The target is the ESAT-6-like protein from Eubacterium cellulosolvens.

Target sequence: MGEFSVSAGRVRTEINELAALNSRFKKQVEELRQTEGSLNGMWEGESRAAFHNAFHADSLQMESFYGTVLTFVRTLDEIVNKYEAAERRNLDIATRRNY

Starting minibinder: SDKEKDEKLLEYLRKKFKLFKDWKIIYKKLREIAKADGGGVSSLYKEIRKKSEKIKKRKREGFKFFKDANFEDVSKIFKEFFKEID

Predicted structure:
Amino acid sequence: MGEFSVSAGRVRTEINELAALNSRFKKQVEELRQTEGSLNGMWEGESRAAFHNAFHADSLQMESFYGTVLTFVRTLDEIVNKYEAAERRNLDIATRRNY
Amino acid sequence: SDKEKDEKLLEYLRKKFKLFKDWKIIYKKLREIAKADGGGVSSLYKEIRKKSEKIKKRKREGFKFFKDANFEDVSKIFKEFFKEID
């Protein structure tokens, strides 16, 4: 196991941490949505719709951020998998027949 | 009731502050990973940065709905929230 294996292991650790952070972020967006729903149900007056619309705009941006981070995590995972597969192929003398 | 609304409003603000703190942690980690990656995720990082700027620009949205709330904790939370993101 060369320096590549150590670097790949560190990158996988970073991927896992990022995925966990992003999952927590998504849960917090849903909790905020639930709280806004309760607040909207007890809000009276003309500002009720304006507050709800402001939250909706915020929630769309938060969901979009979450979705792009998911793609980032998946893309990193694919990159690391391809790197490890190429490293394994290079270590296998029999793979010279694949040229 | 106004008391119930004010209490729920405080709950909303505390959750929004917590959510924004976690957004900052994620964004910092993404930046560090993108710097180390050698370009494989650079377009995704640029997209994330663009979305993060939109979130940041909305940091004061809805503040006006809370200015007339009649309890000290709302003002304190707003000061902490804007200090943290400025």

Every structure and binding effect described here was computed, not measured.

## Design 1: Lys18Pro, Ser52Ala

Binder Lys18, in the first helix, lay against target Gln28, while Ser52, in the second, grazed target Phe65. Editing both was predicted to destabilize the complex severely, so the starting sequence remained the working design. No reliable binding arrangement emerged. Proline probably disrupted the helix, though its effect was not isolated.

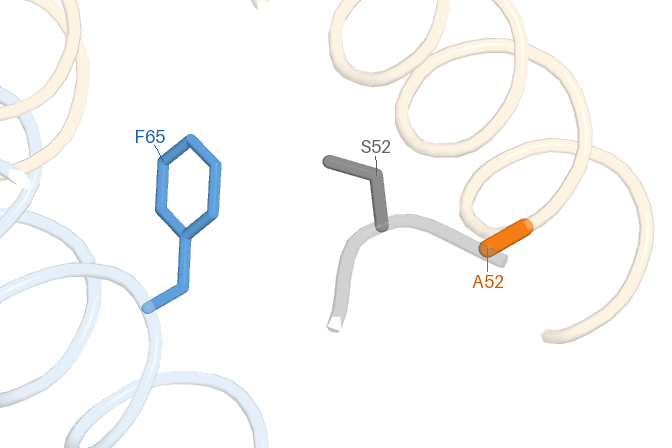
Ser52Ala overlaid on the earlier pose beside target Phe65, with the old side chain gray, the new orange and target residues blue. These views use one predicted model apiece and draw its polar contacts as dashes; some don't hold up in repeat predictions, and the text doesn't count them.

## Design 2: Asp22Asn, Lys29His

In the binder's first helix, Asp22 formed a salt bridge with target Arg24, and Lys29 with target Glu14 and Glu17. Predicted binding was greatly reduced. The binder could not be placed with confidence, plausibly because two largely neutral replacements removed charge pairs that aligned the helix.

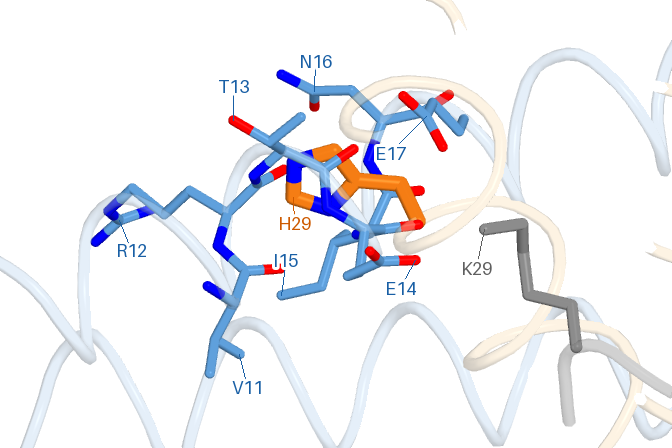
Lys29His overlaid on the earlier pose, near target Glu14 and Glu17.

## Design 3: Lys8Met, Asp22Thr

Binder Lys8 lay along target Thr35, Ser38, Leu39 and Met42, and Asp22 engaged target Arg24 and Gln28. The edits were predicted to be roughly neutral and were not kept. Methionine preserved lysine's contacts, while threonine retained a hydrogen bond to Gln28 and met target Phe25. The Arg24 salt bridge therefore looked dispensable here.

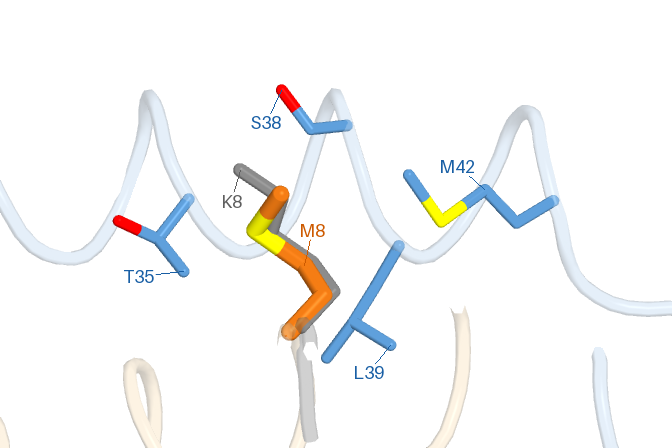
Lys8Met beside target Thr35, Ser38, Leu39 and Met42.

## Design 4: Tyr12Ile, Ile26Trp

On the binder's first helix, Tyr12 sat among target Leu32, Glu36, Phe51 and Phe55, and Ile26 among target Leu21, Phe25, Phe65 and Val69. The modelled interaction became far weaker, leaving no trustworthy placement. Isoleucine may have underfilled one hydrophobic site, or tryptophan overfilled the other.

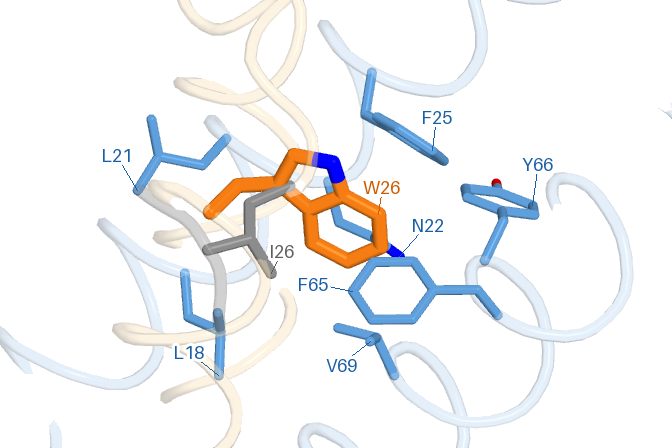
Ile26Trp overlaid on the earlier pose, among target Leu21, Phe25, Phe65 and Val69.

## Design 5: Trp23Leu, Asp37His

Binder Trp23 contacted target Phe25 and Phe65, while Asp37, late in the first helix, only brushed target Leu76 and Ile79. Predicted binding improved, and this became the working design. Leucine kept both aromatic partners, histidine reached target Val6 and Val11, and binder Ala34 gained target Phe72. Less bulk at 23 may have let the helix settle, or histidine may have suited the nonpolar surroundings better than a carboxylate.

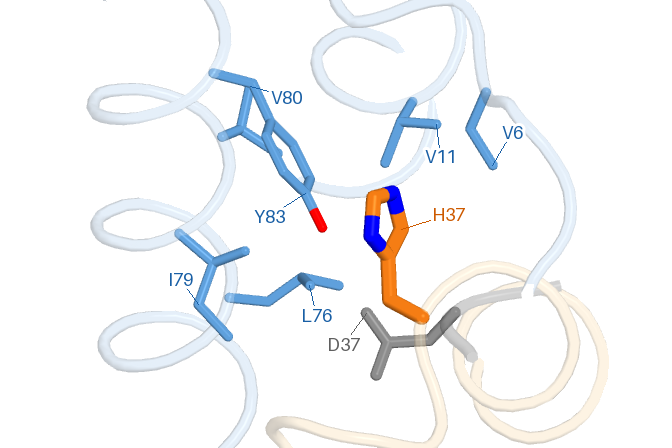
Asp37His among target Val6, Val11, Leu76 and Ile79.

## Design 6: Lys15Phe, Val41Trp

Binder Lys15 hydrogen-bonded to target Thr35, and Val41, in the loop between helices, rested on target Phe72 and Thr75. The predicted effect was strongly negative. Phenylalanine traded the hydrogen bond for contact with target Glu31, and tryptophan merely skimmed target Val6. The binder moved, perhaps because the indole could not fit valine's place.

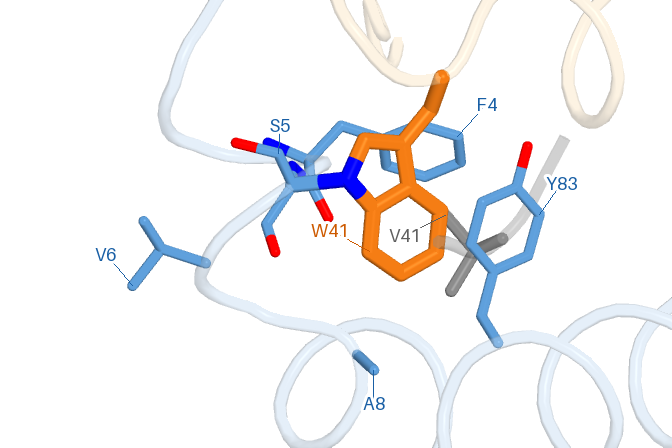
Val41Trp near target Val6 and Tyr83, with the old binder overlaid on the new pose.

## Design 7: Tyr12Phe, Ile48Phe

Binder Tyr12 adjoined target Phe51 and Phe55, while Ile48, in the second helix, nestled among target Phe65, Thr68, Val69 and Phe72. The pair was predicted to be deleterious. Phe12 kept all of tyrosine's partners, but Phe48 retained only Phe72 as the binder repositioned. That suggested bulk at 48 mattered more than the missing hydroxyl.

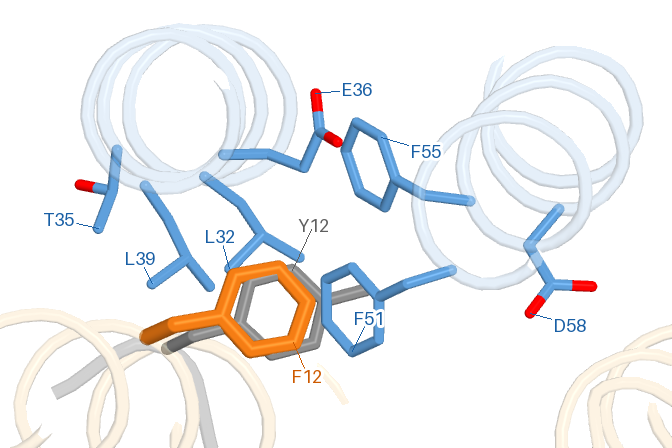
Tyr12Phe among target Leu32, Glu36, Phe51 and Phe55.

## Design 8: Lys8Arg, Lys51Glu

Binder Lys8 ran beside target Ser38 and Met42; Lys51 hydrogen-bonded to target Ser64 and leaned on target Phe65 and Thr68. The modelled interaction weakened. Arginine stayed at its site and hydrogen-bonded to Ser38, whereas Glu51 ended up at target Thr75 in an altered arrangement. The charge reversal seemed the likelier cause.

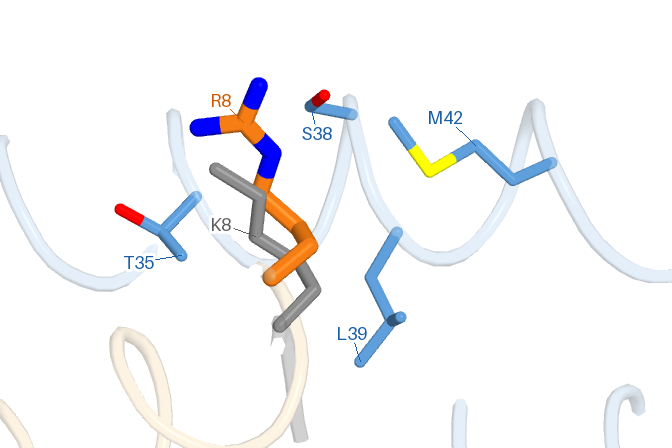
Lys8Arg beside target Thr35, Ser38, Leu39 and Met42.

## Design 9: Lys18Met, Ile48Asn

Binder Lys18 by now only grazed target Gln28, while Ile48 filled the site around target Val69 and Phe72. Predicted binding was reduced. Methionine remained peripheral, but asparagine found no lasting partner and the binder slid. A polar amide was probably a poor substitute on this hydrophobic surface.

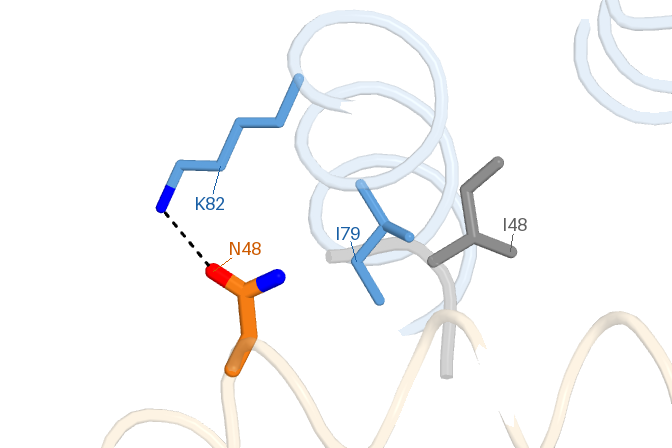
Ile48Asn with target Ile79 and Lys82, the old binder overlaid on the new pose.

## Design 10: Tyr12Ser, Glu61Asp

Binder Tyr12 spanned target Leu32, Glu36, Phe51 and Phe55, whereas Glu61 hardly reached target Ala54 and Asp58. These edits were predicted to destabilize the complex greatly. In the displaced binder, serine only brushed target Thr35 and aspartate held no persistent contact. Losing the aromatic ring most likely did the damage, consistent with design 4.

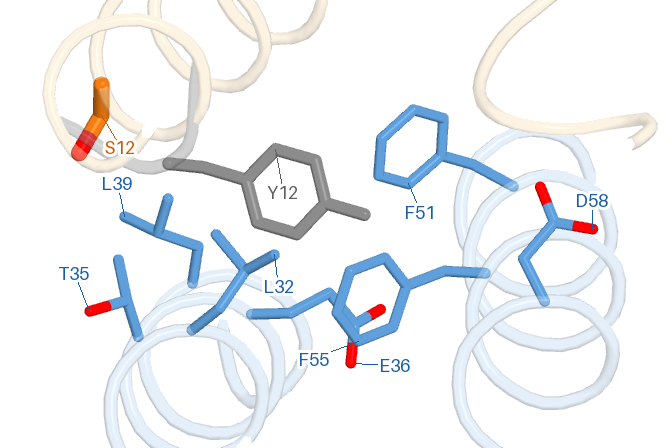
Tyr12Ser with target Leu32, Thr35, Phe51 and Phe55.

## Design 11: Leu30Val, Gly40Phe

Binder Leu30 touched target Leu18, Val69 and Phe72, and loop residue Gly40 skirted target Thr75 and Ile79. Predicted binding was essentially unchanged, and the working design stood. The shorter valine lost Val69 while phenylalanine settled against Ile79, so a loss and a gain may have cancelled.

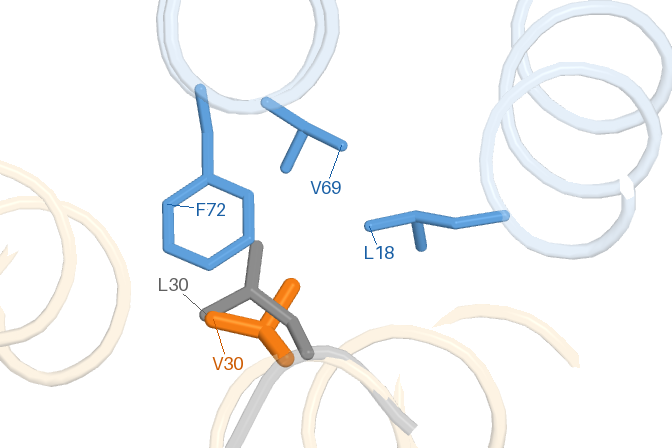
Leu30Val with target Leu18, Val69 and Phe72.

## Design 12: Lys8Met, His37Tyr

Binder Lys8 lay against target Leu39 and Met42, and His37 against target Val6 and Val11. The predicted effect was negative. Both replacements kept their partners, but the binder shifted and its Ile33 and Ala34 left target Phe72. Since Lys8Met had seemed tolerable in design 3, the larger ring at 37 was the more probable cause.

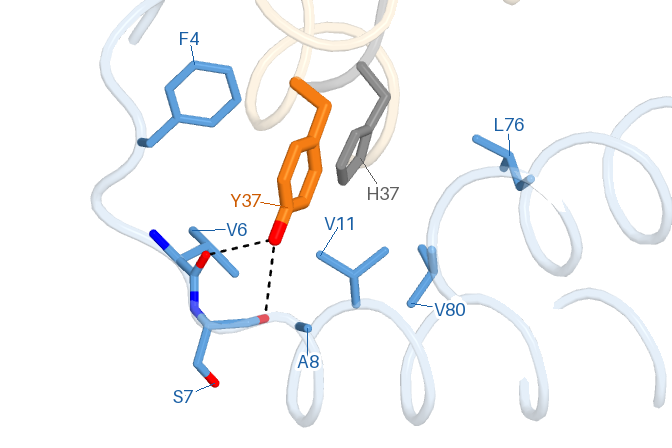
His37Tyr near target Val6 and Val11.

## Design 13: Lys8Tyr, Ile48Val

Binder Lys8 touched target Thr35, Ser38, Leu39 and Met42, and Ile48 touched target Phe65, Thr68, Val69 and Phe72. The modelled interaction grew much weaker. Tyrosine lost Thr35, and valine sat against target Phe72 and Thr75 in a rearranged complex. Position 48 may need isoleucine's exact shape, although the ring at 8 could share the blame.

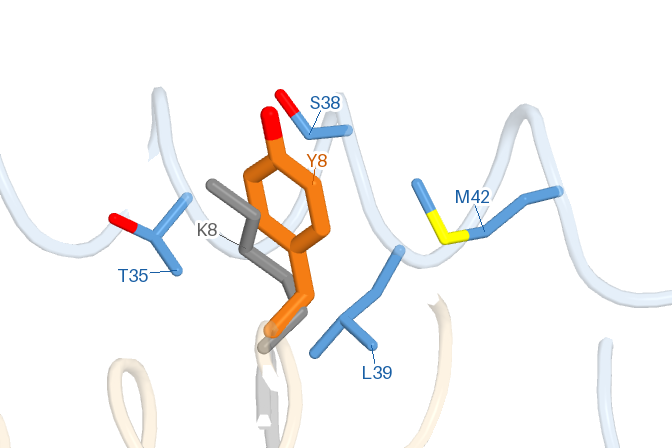
Lys8Tyr with target Thr35, Ser38, Leu39 and Met42.

## Design 14: Phe20Tyr, Leu23Val

Binder Phe20 made glancing contact with target Met62, and Leu23 met target Phe25 and Phe65. The edits were predicted to be deleterious. Tyrosine had no consistent partner, while valine kept both rings. Farther away, the binder's own Phe65 lost target Trp43 and Ser47. The local contacts did not clearly explain the result.

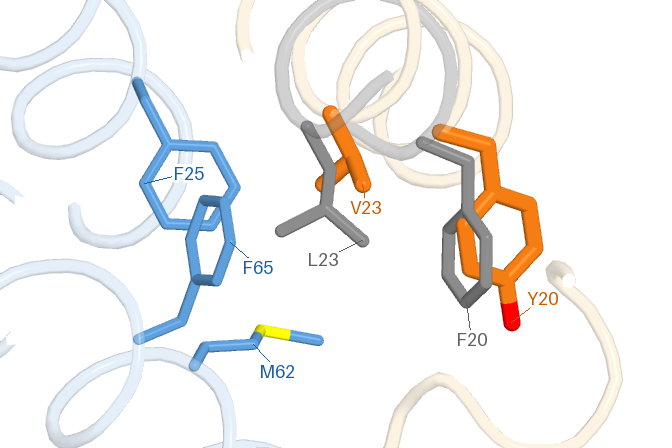
Leu23Val and Phe20Tyr with target Phe25, Met62 and Phe65.

## Design 15: Glu11Gly, Phe65His

Binder Glu11 touched target Thr35, and binder Phe65, in the second helix, sat among target Trp43, Ser47, Ala50 and Phe51. The predicted effect was about neutral, and neither edit was kept. Glycine scarcely reached Thr35 and histidine held only Ala50, but binder Phe66 picked up Trp43, possibly compensating.

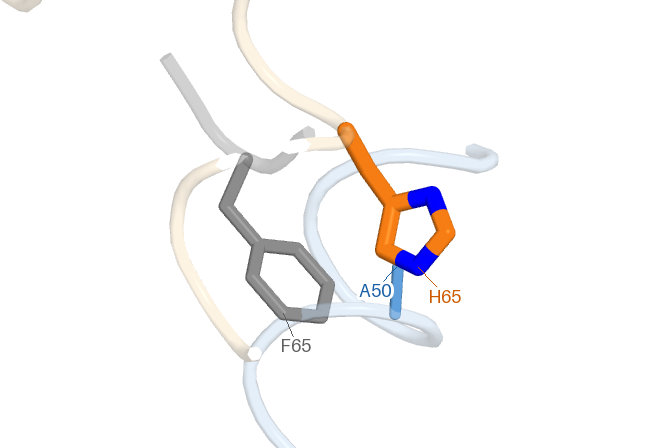
Phe65His beside target Ala50, with the old binder overlaid on the new pose.

## Design 16: Ile55Val, Phe65Tyr

Binder Ile55 contacted target Gln61, Met62 and Phe65, while the binder's Phe65 occupied the patch around target Trp43. Predicted binding was reduced. Neither new side chain stayed in touch with the target. Shortening residue 55 may have loosened the second helix, although this pair alone could not separate the edits.

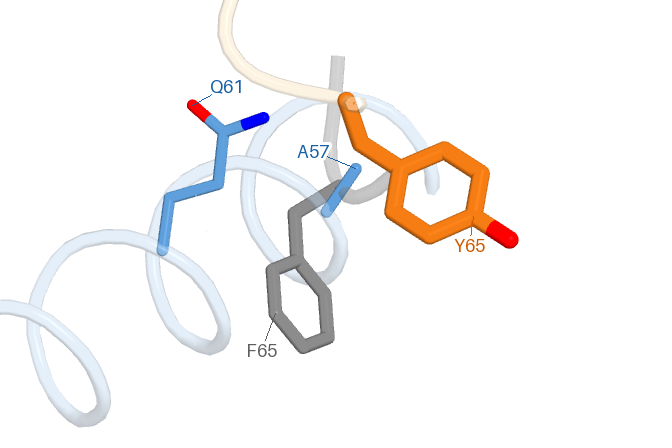
Phe65Tyr with target Ala57 and Gln61, the old binder overlaid on the new pose.

## Design 17: Leu19Met, Arg58Gln

Binder Leu19 was surrounded by target Phe25, Gln28, Val29, Leu32 and Met62. Binder Arg58 formed a salt bridge with target Asp58 and a hydrogen bond to the backbone of target Ala54. The edits were predicted to destabilize the complex. Methionine kept only Phe25 and Met62, and glutamine disengaged. Losing either leucine's branched fit or arginine's charge and reach could account for this.

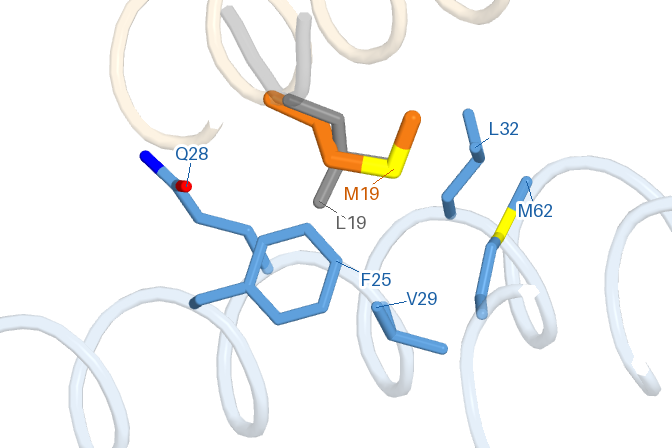
Leu19Met among target Phe25, Gln28, Val29, Leu32 and Met62.

## Design 18: Leu9Ala, Phe65Tyr

Binder Leu9 touched target Leu39 and Phe51, and binder Phe65 touched target Trp43, Ser47, Ala50 and Phe51. The modelled interaction strengthened, and both edits entered the working design. Alanine kept Leu39, while tyrosine retained phenylalanine's partners and added target Ala54 and a backbone hydrogen bond with Ser47. Binder Lys5 gained a salt bridge to target Glu44, although binder Asp2 also approached that like charge. Because the same tyrosine had disengaged in design 16, it apparently depended on context, perhaps on room left by Ala9 or on an intact Ile55.

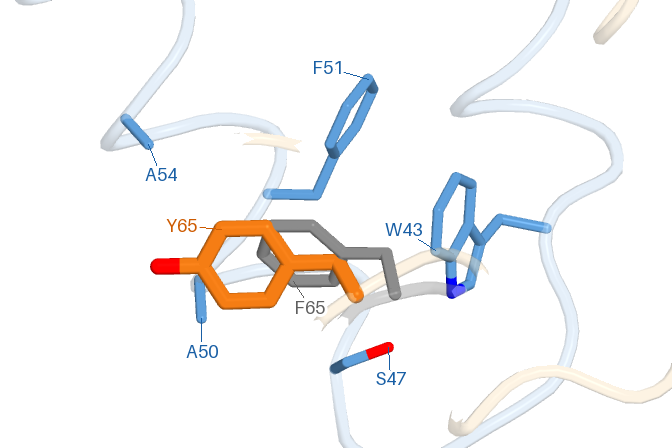
Phe65Tyr among target Trp43, Ser47, Ala50, Phe51 and Ala54.

## What the predictions favor

Design 18 was the best overall, carrying Leu9Ala, Trp23Leu, Asp37His and Phe65Tyr, with predicted binding greatly improved over the start.

Final sequence: SDKEKDEKALEYLRKKFKLFKDLKIIYKKLREIAKAHGGGVSSLYKEIRKKSEKIKKRKREGFKYFKDANFEDVSKIFKEFFKEID

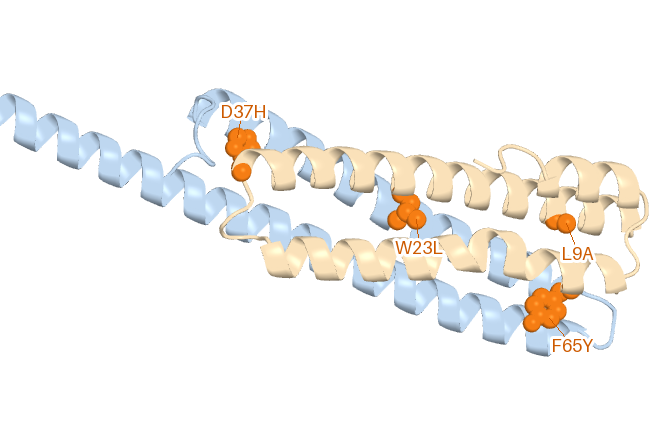
The final complex, with the target pale blue, the binder pale orange and side chains differing from the start as orange spheres.

The predictions favored a closely fitted hydrophobic face along the target's helices. On the binder, that meant an aromatic ring at 12 against target Phe51 and Phe55, leucines at 19 and 23, isoleucines at 26, 48 and 55 around target Phe65, and a compact valine at 41 beside target Phe72. Histidine at 37 did well alongside Leu23, as did tyrosine at 65 alongside Ala9.

At the edges, the favored designs kept binder Lys29 and Arg58 opposite target Glu17 and Asp58, and binder Lys15 and Lys51 hydrogen-bonded to target Thr35 and Ser64. Binder positions 8, 11, 22, 30 and 40 tolerated some change.

Because edits came in pairs, these individual preferences remain inferences. The predictions argued against proline within the first helix, extra bulk at 26 or 41, losing the ring at 12, reversing the charge at 51, and making Ile48 larger, smaller or polar.